The nanobody covered a face of the β-sheet of CyaY, a bacterial iron-sulfur cluster assembly protein, along with the short loops joining those strands.

Target sequence: MENKEYFARVSELFERVEEKLDEFEDDIDYDPSPDKLMVNFEKSGKKVVINTQRAIKEIWLAGNSRGWHFQFQQEKEIWFANAEQEEFYQCLANLLSENLGQSVSFS

Starting nanobody: QLQLVESGGGLVQAGGSMRLSCAASGSISNSLQGWHRQAPGKQRELVAAIFEGTIYYDDSVKGRFTISRDNTKNTVYLQMNSLKVEDTAVYYCARYQLTGDDFDEYWGQGTQVTVSS

Predicted starting complex, target first:
């Protein structure tokens, strides 16, 4: 993956995540930056962090005492964590659901 | 607290070689280790990084610098060959890792590399 494609894919991911988070503005406060998206859950004070690792073309996710390292799979056009065998949006949906106490999905 | 200590810097003539070491006080597994440099009047820039089977080099050092690690010694190395005056900078090692609910970033104190013509 070239740098230009990586940046475009990361921008697309951040936009989609932020659109979902906006649905929960009463429960979630989030702080975007060029290489990081910090998600704060107002009631619990817990956090979920999305971080970009441009040098190795990965996206890292941390939350609820767990962490994932995602690589982009060109053939399926998904961000996939090979160690955990999990897809990014499903991981994030599960973290959001756990922290909000309600079902969240990216459809 | 994780500590990173750089060593191996100093003065070298252009065309020469130098090896930097970054010793960590704990395991370096499952973390990204990087070498950054900051030349006078410039922003700090990433030079090389290593995470599991993935290695990155900045284009300005590709083919001249080699990053490696020894997990049994918790040490990361930067072998610098064919050094140029433009490589003169303070070199910092850094470590990035996921820790529970956050991303932690650790830096060494830096080691000066000076390349004379």
């Amino acid at each position: 993956m070239e740098n230009k494609e990586y940046f475009a894919r990361v921008s697309e991911l951040f936009e989609r995540v932020e659109e979902k988070l906006d649905e929960f503005e009463d429960d979630i406060d989030y702080d975007p930056s060029p290489d990081k998206l910090m998600v704060n859950f107002e009631k619990s004070g817990k956090k979920v962090v999305i971080n970009t690792q441009r040098a190795i073309k990965e996206i890292w996710l941390a939350g609820n005492s767990r962490g994932w390292h995602f690589q982009f799979q060109q053939e399926k056009e998904i961000w996939f964590a090979n160690a955990e065998q999990e897809e990014f949006y499903q991981c994030l949906a599960n973290l959001l659901s756990e922290n909000l106490g309600q079902s969240v999905s990216f459809s | 607290q994780l500590q990173l200590v750089e060593s191996g810097g100093g003065l070298v003539q252009a065309g020469g070689s130098m090896r930097l070491s970054c010793a960590a006080s704990g395991s370096i597994s499952n973390s990204l280790q990087g070498w950054h440099r900051q030349a006078p009047g410039k922003q700090r820039e990433l030079v090389a990084a290593i995470f599991e089977g993935t290695i990155y080099y900045d284009d300005s050092v590709k083919g001249r610098f080699t990053i490696s690690r020894d997990n049994t010694k918790n040490t990361v190395y930067l072998q610098m060959n064919s050094l140029k005056v433009e490589d003169t900078a303070v070199y910092y090692c850094a470590r990035y890792q996921l820790t529970g609910d956050d991303f932690d970033e650790y830096w060494g104190q830096g080691t000066q590399v000076t390349v004379s013509s």

Residues were numbered sequentially along each chain, not by an antibody convention. All structures and binding outcomes were computed, and none was checked by experiment.

The target's strands presented Trp60, Asn51, Glu58, His69, Lys36 and Lys47, while one loop carried Ala55 and Ile56 and another Asn64 and Ser65. The binder's CDR1 and CDR2 lay toward the Ile56 loop, and its CDR3 reached across Trp60 to the Ser65 loop. Each variant was made from, and compared with, the best design so far, called the reference.

## Variant 1: position 98

Changing leucine 98 to glycine severely impaired predicted binding. In the reference, this CDR3 leucine rested against the target's Trp60, Leu61, Gly67 and His69. With glycine, the binder could not be placed reliably. A leucine can fill the space above a target glycine and between neighboring rings, so the loss of that nonpolar filling was the likely cause.

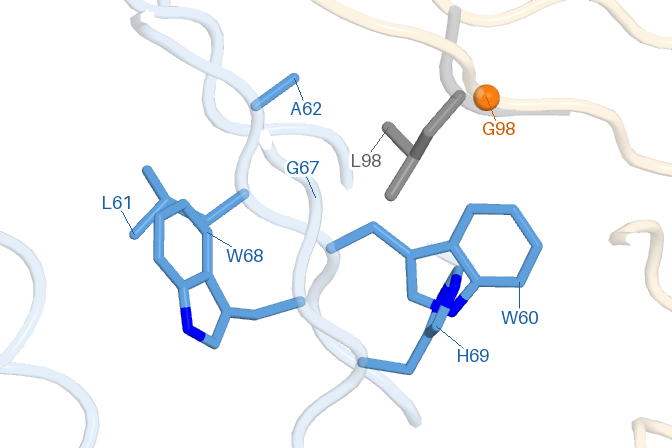
Leucine 98 to glycine, with the old side chain in gray, the new residue in orange and target residues, including Trp60, Gly67 and His69, in blue. These views use one predicted model apiece and draw its polar contacts as dashes; the text follows the consensus of the predictions, so the two can differ.

## Variant 2: positions 100 and 101

For glycine 100 to proline with aspartate 101 to isoleucine, the computed result was a loss relative to the reference. The binder's Gly100 had grazed the target from Ala62 to Arg66, and Asp101 had hydrogen-bonded to the backbone of target Ser65. No dependable pose emerged for the variant. Proline restricts the backbone and isoleucine has no side-chain hydrogen bonding, so either could have disturbed the meeting of these loops.

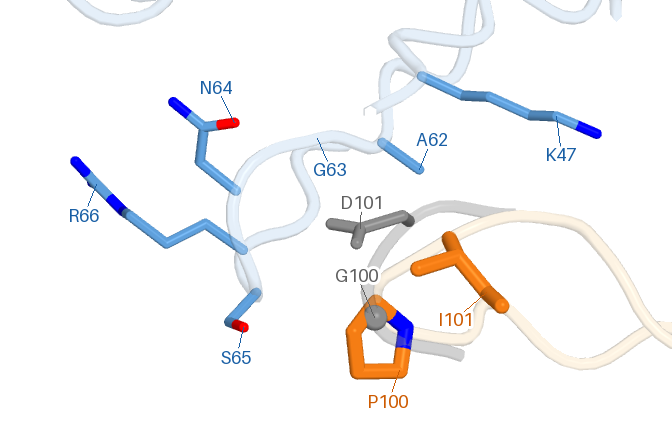
Glycine 100 to proline and aspartate 101 to isoleucine, beside target Lys47 and Ala62 through Arg66.

## Variant 3: position 102

Following the substitution of aspartate 102 to tryptophan, the target was predicted to be bound less well than by the reference. The aspartate had formed a salt bridge with target Lys36, whereas the variant's position on the target was uncertain. Losing the negative charge, adding a bulky ring, or both could have been responsible.

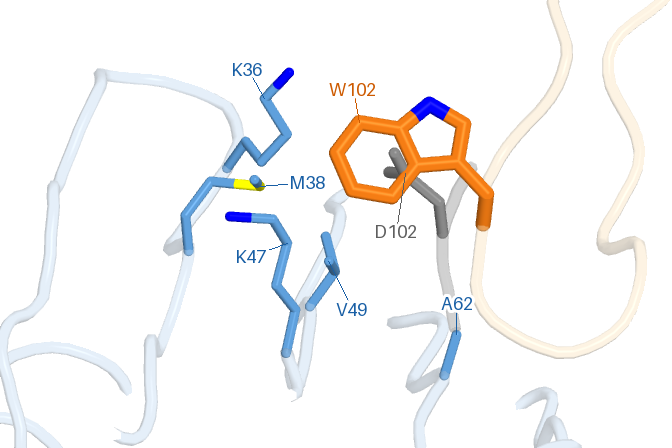
Aspartate 102 to tryptophan, with target Lys36, Met38, Lys47 and Val49.

## Variant 4: positions 51 and 100

Combining phenylalanine 51 to tyrosine with glycine 100 to alanine weakened modelled binding. Phe51, in CDR2, had sat against the target's Ile56, Glu58, Trp60 and His69, while Gly100 had only brushed the Ser65 loop. The variant gave no trustworthy arrangement to inspect, and the effects of the added hydroxyl and methyl groups could not be separated here.

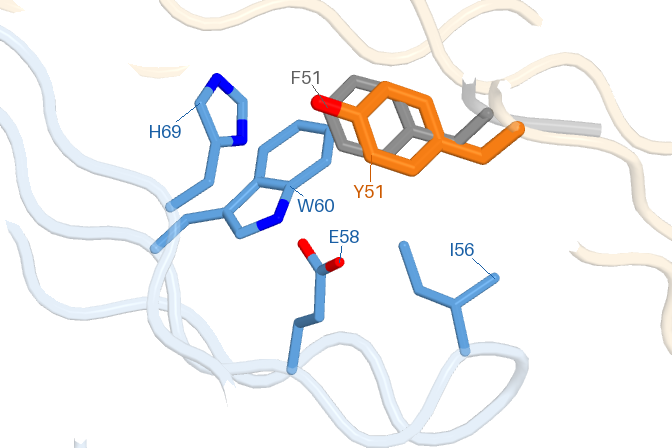
Phenylalanine 51 to tyrosine, among target Ile56, Glu58, Trp60 and His69.

## Variant 5: position 101

For aspartate 101 to asparagine, predicted binding came out about level with the reference, which was retained. Asparagine kept the hydrogen bond to the backbone of target Ser65 and also bonded to that of Asn64. This suggested that a small polar side chain suited the exposed loop backbone whether or not it was charged.

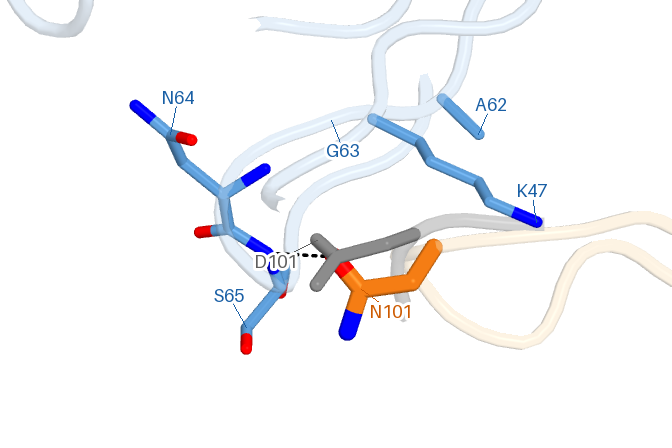
Aspartate 101 to asparagine, near target Lys47, Asn64 and Ser65.

## Variant 6: positions 54 and 96

After threonine 54 to lysine and tyrosine 96 to lysine, the target was expected to be bound better, and this variant became the reference. Thr54 in CDR2 had leaned on target Ile56. Lys54 kept that contact, lay along Glu58 in a salt bridge and hydrogen-bonded to Gln71. In CDR3, Tyr96 had skimmed target Trp60, and Lys96 made similarly faint contact with Trp60 and Gln53. The binder's Asp101 also came against target Lys47. The new charge pair was a plausible contributor, but neither substitution could be credited alone.

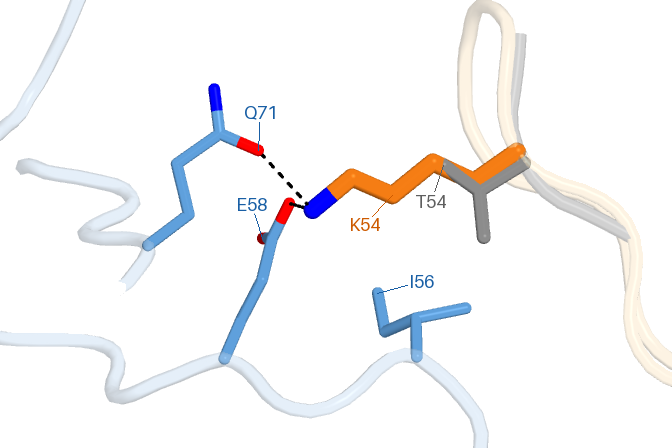
Threonine 54 to lysine, with target Ile56, Glu58 and Gln71.

## Variant 7: position 54

Changing lysine 54 to valine left predicted binding about where it was, so lysine stayed. Valine still touched target Ile56 but gave up Glu58 and Gln71. CDR3 shifted too: Leu98 exchanged target Trp60 and His69 for Arg66, Gly100 lost a backbone hydrogen bond to Gly63, and Asp101 gained bonds to the Asn64 and Ser65 backbone. The salt bridge thus appeared dispensable. The earlier gain may have owed something to Lys96, or valine may have compensated in other ways.

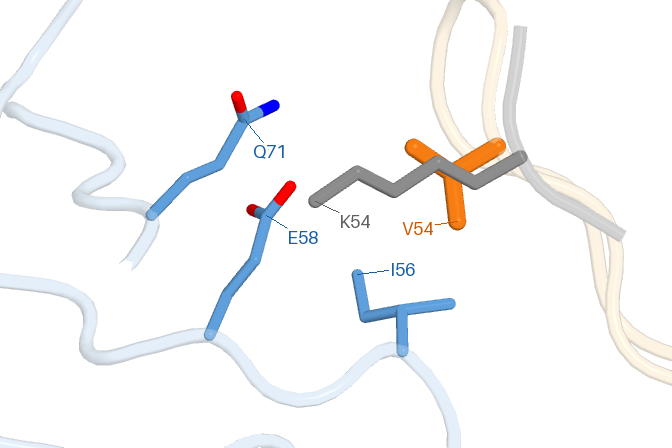
Lysine 54 to valine, with target Ile56, Glu58 and Gln71.

## Variant 8: position 103

For phenylalanine 103 to valine, the computed result was a gain, and valine was carried forward. The CDR3 phenylalanine had contacted the target's Val49, Ile50, Asn51 and Trp60. Valine kept only Asn51 and Trp60, and the binder's Asp101 no longer lay against target Lys47. These losses did not explain the improvement, though a compact nonpolar group may have fitted beside the tryptophan with less strain.

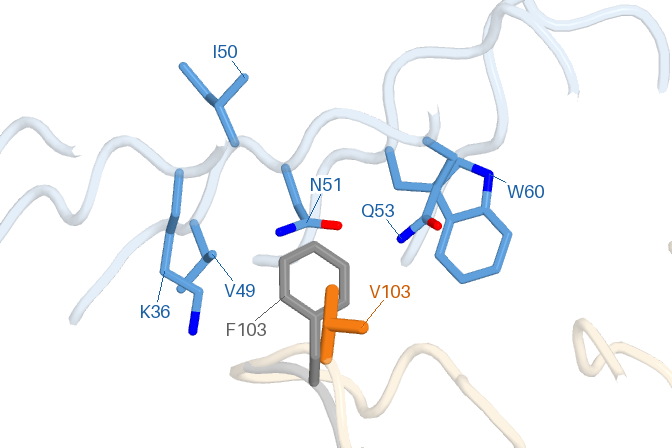
Phenylalanine 103 to valine, with target Val49, Ile50, Asn51 and Trp60.

## Variant 9: positions 100 and 104

Following glycine 100 to alanine and aspartate 104 to glutamate, binding was predicted to fall below that of the reference. In that design, the Gly100 backbone hydrogen-bonded to the backbone of target Gly63 and Ser65. Alanine kept the Ser65 bond and pressed against that residue, but lost Gly63. Position 104 had no lasting target contact in either form. Elsewhere, binder Leu98 gained target Ala62, Lys54 lost its packing against Glu58, and Asp102 lost a salt bridge with Lys47. Crowding by the new methyl group seemed the likelier cause, although it was not isolated.

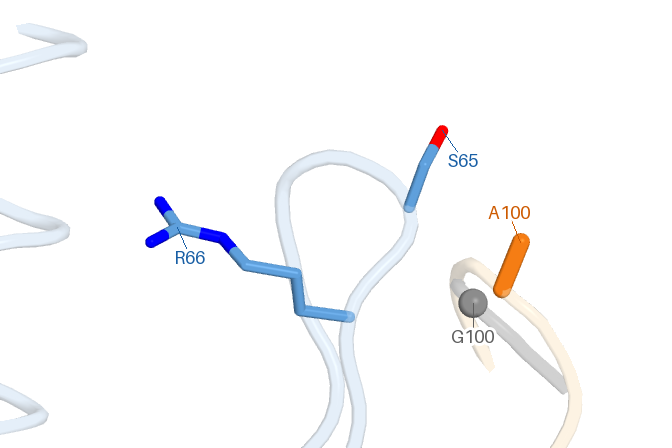
Glycine 100 to alanine, beside target Ser65 and Arg66.

## Variant 10: position 51

Phenylalanine 51 to tyrosine, this time alone, impaired predicted binding. The ring still met target Ile56, Trp60 and His69 and added a hydrogen bond to His69, while binder Leu98 gained Ala62. However, neither Tyr51 nor Lys54 now lay against target Glu58. Accommodating the hydroxyl may have cost more in fit than the hydrogen bond returned.

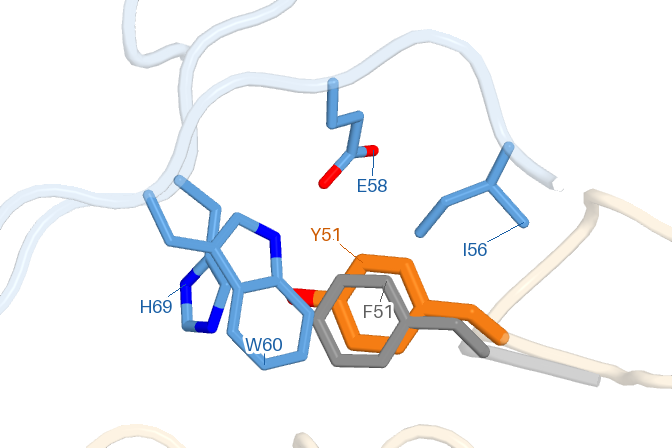
Phenylalanine 51 to tyrosine, with target Ile56, Glu58, Trp60 and His69.

## Variant 11: position 53

For glycine 53 to aspartate, the modelled result was rough parity, and the reference stood. Neither residue made persistent contact with the target, which probably explained why this CDR2 position tolerated an added side chain and charge.

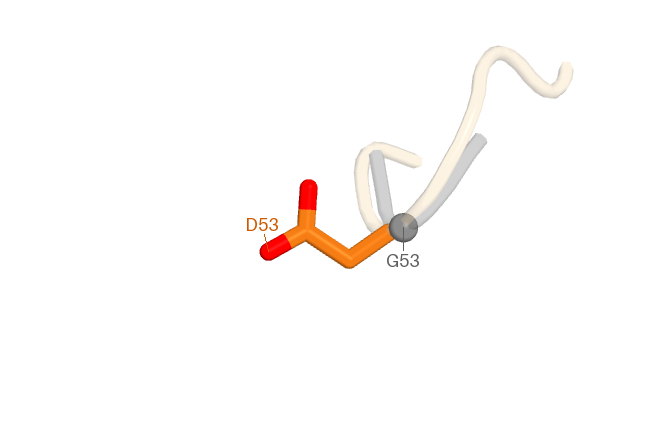
Glycine 53 to aspartate, with no target residue near enough to be drawn.

## Variant 12: positions 54 and 96

After lysine 54 to glycine and lysine 96 to tryptophan, the target was expected to be bound far worse than by the reference. Lys54 had contacted target Ile56 and Gln71 and paired with Glu58, while Lys96 had lightly touched Gln53 and Trp60. The variant had no convincing placement. Since valine had been tolerated at 54, loss of the salt bridge alone was an unlikely explanation. Removing the side chain next to Ile56, or forcing a large ring into 96, remained possible causes.

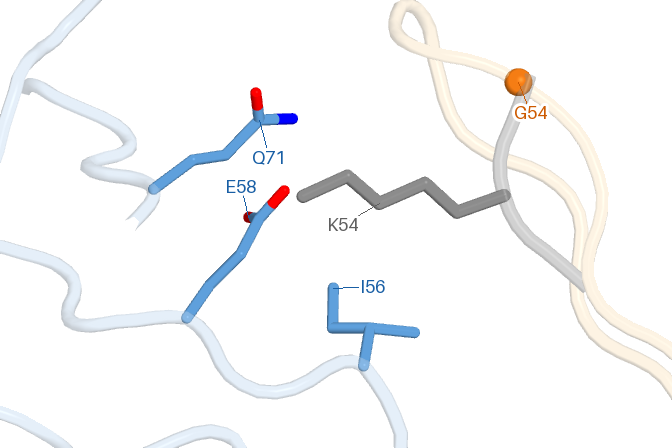
Lysine 54 to glycine, with target Ile56, Glu58 and Gln71.

## Variant 13: position 100

Changing glycine 100 to valine sharply reduced predicted binding. Valine rested against target Ser65, but glycine's backbone hydrogen bonds to Gly63 and Ser65 disappeared, as did the salt bridge from binder Asp102 to target Lys47. A branched side chain probably kept the backbones from approaching closely, in keeping with the losses in the paired variants carrying alanine or proline here.

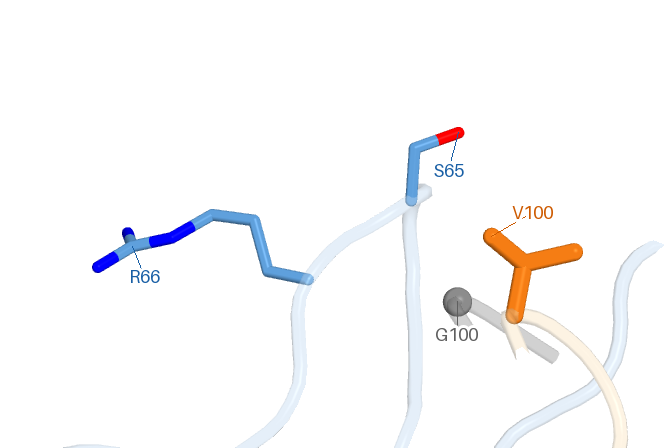
Glycine 100 to valine, beside target Ser65 and Arg66.

## Variant 14: position 33

For glutamine 33 to methionine, predicted binding showed a gain, and the variant became the reference. Neither residue at this CDR1 position was in sustained contact with the target. Binder Leu98 gained target Ala62, but that had also happened in variants that fared worse. The contacts therefore left the result unexplained, and better packing within the nanobody was only a possibility.

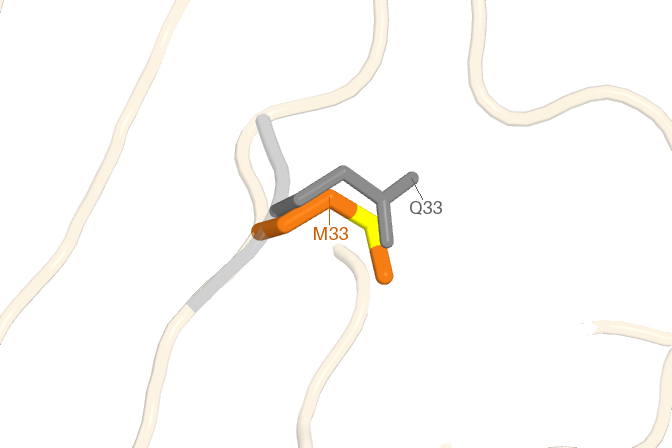
Glutamine 33 to methionine, with no target residue close enough to appear.

## Variant 15: position 103

Following valine 103 to lysine, the target was predicted to be bound much more weakly than by the reference. Valine had nestled against target Asn51 and Trp60, and with lysine no reliable complex was obtained. Both nonpolar residues seen here had supported an interface, so the likely problem was a long, positively charged side chain in a partly buried site near target Lys36.

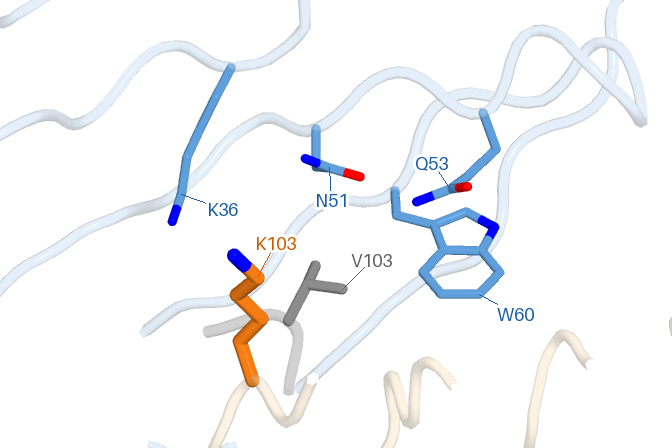
Valine 103 to lysine, laid onto the earlier design's pose, with target Lys36, Asn51, Gln53 and Trp60.

## Variant 16: positions 56 and 98

Tyrosine 56 to threonine together with leucine 98 to tyrosine greatly impaired modelled binding. Tyr56 in CDR2 had covered target Ala55, and Leu98 had fitted among Trp60, Ala62, Gly67, Trp68 and His69. The variant's binding mode was unresolved. Threonine may have been too short for the first site or tyrosine too large for the second, and the pairing left this open.

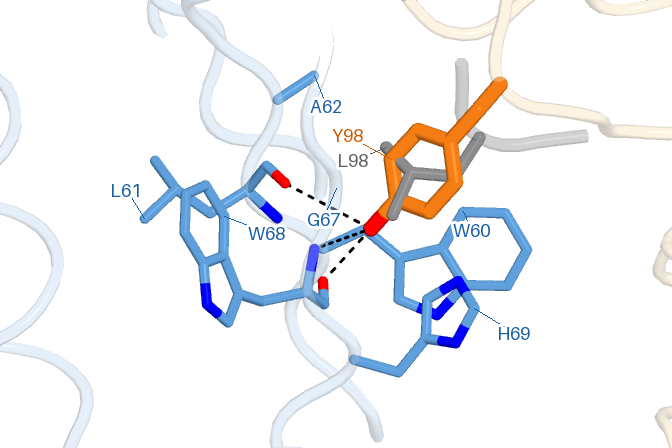
Leucine 98 to tyrosine, with target Trp60, Ala62, Gly67, Trp68 and His69.

## Variant 17: position 51

For phenylalanine 51 to glutamine, the computed result was a large loss relative to the reference. Close packing against target Ile56, Glu58, Trp60 and His69 dwindled to glancing contact, although binder Leu46 now met target Ala55. A flexible polar amide apparently could not replace the broad nonpolar face of the ring.

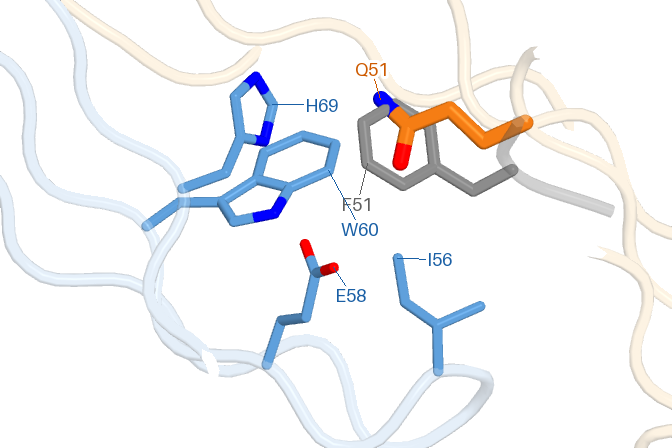
Phenylalanine 51 to glutamine, with target Ile56, Glu58, Trp60 and His69.

## The best-ranked design

Variant 14 ranked highest, carrying glutamine 33 to methionine, threonine 54 to lysine, tyrosine 96 to lysine and phenylalanine 103 to valine. Its predicted binding was far better than that of the starting nanobody, with moderate confidence in the modelled interface.

Final sequence: QLQLVESGGGLVQAGGSMRLSCAASGSISNSLMGWHRQAPGKQRELVAAIFEGKIYYDDSVKGRFTISRDNTKNTVYLQMNSLKVEDTAVYYCARKQLTGDDVDEYWGQGTQVTVSS

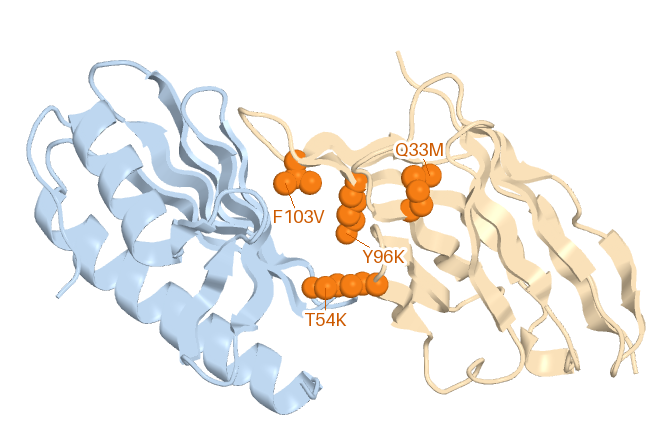
The whole final complex, with the target in pale blue, the binder in pale orange and side chains that differ from the start as orange spheres.

## What the predictions favored

The predictions favored a binder that surrounded target Trp60 with well-sized nonpolar side chains: phenylalanine at 51, leucine at 98 and a compact valine at 103. Binder Leu32 also lay on this patch but was never varied, and Tyr56, over target Ala55, was never varied alone.

At the target's Ser65 loop, they favored glycine at binder position 100, which allowed backbone pairing, and either aspartate or asparagine at 101. Aspartate at 102 suited target Lys36. Lysines at 54 and 96 helped as a pair, although valine served about as well at 54, and methionine at 33 helped without steady contact of its own.

The substitutions to avoid were a hydroxyl or amide at 51, glycine at 98, a side chain at 100, tryptophan at 102 and lysine at 103. Extra contacts were a poor guide by themselves: a new hydrogen bond at 51 accompanied weaker predicted binding, while a smaller side chain at 103 improved it.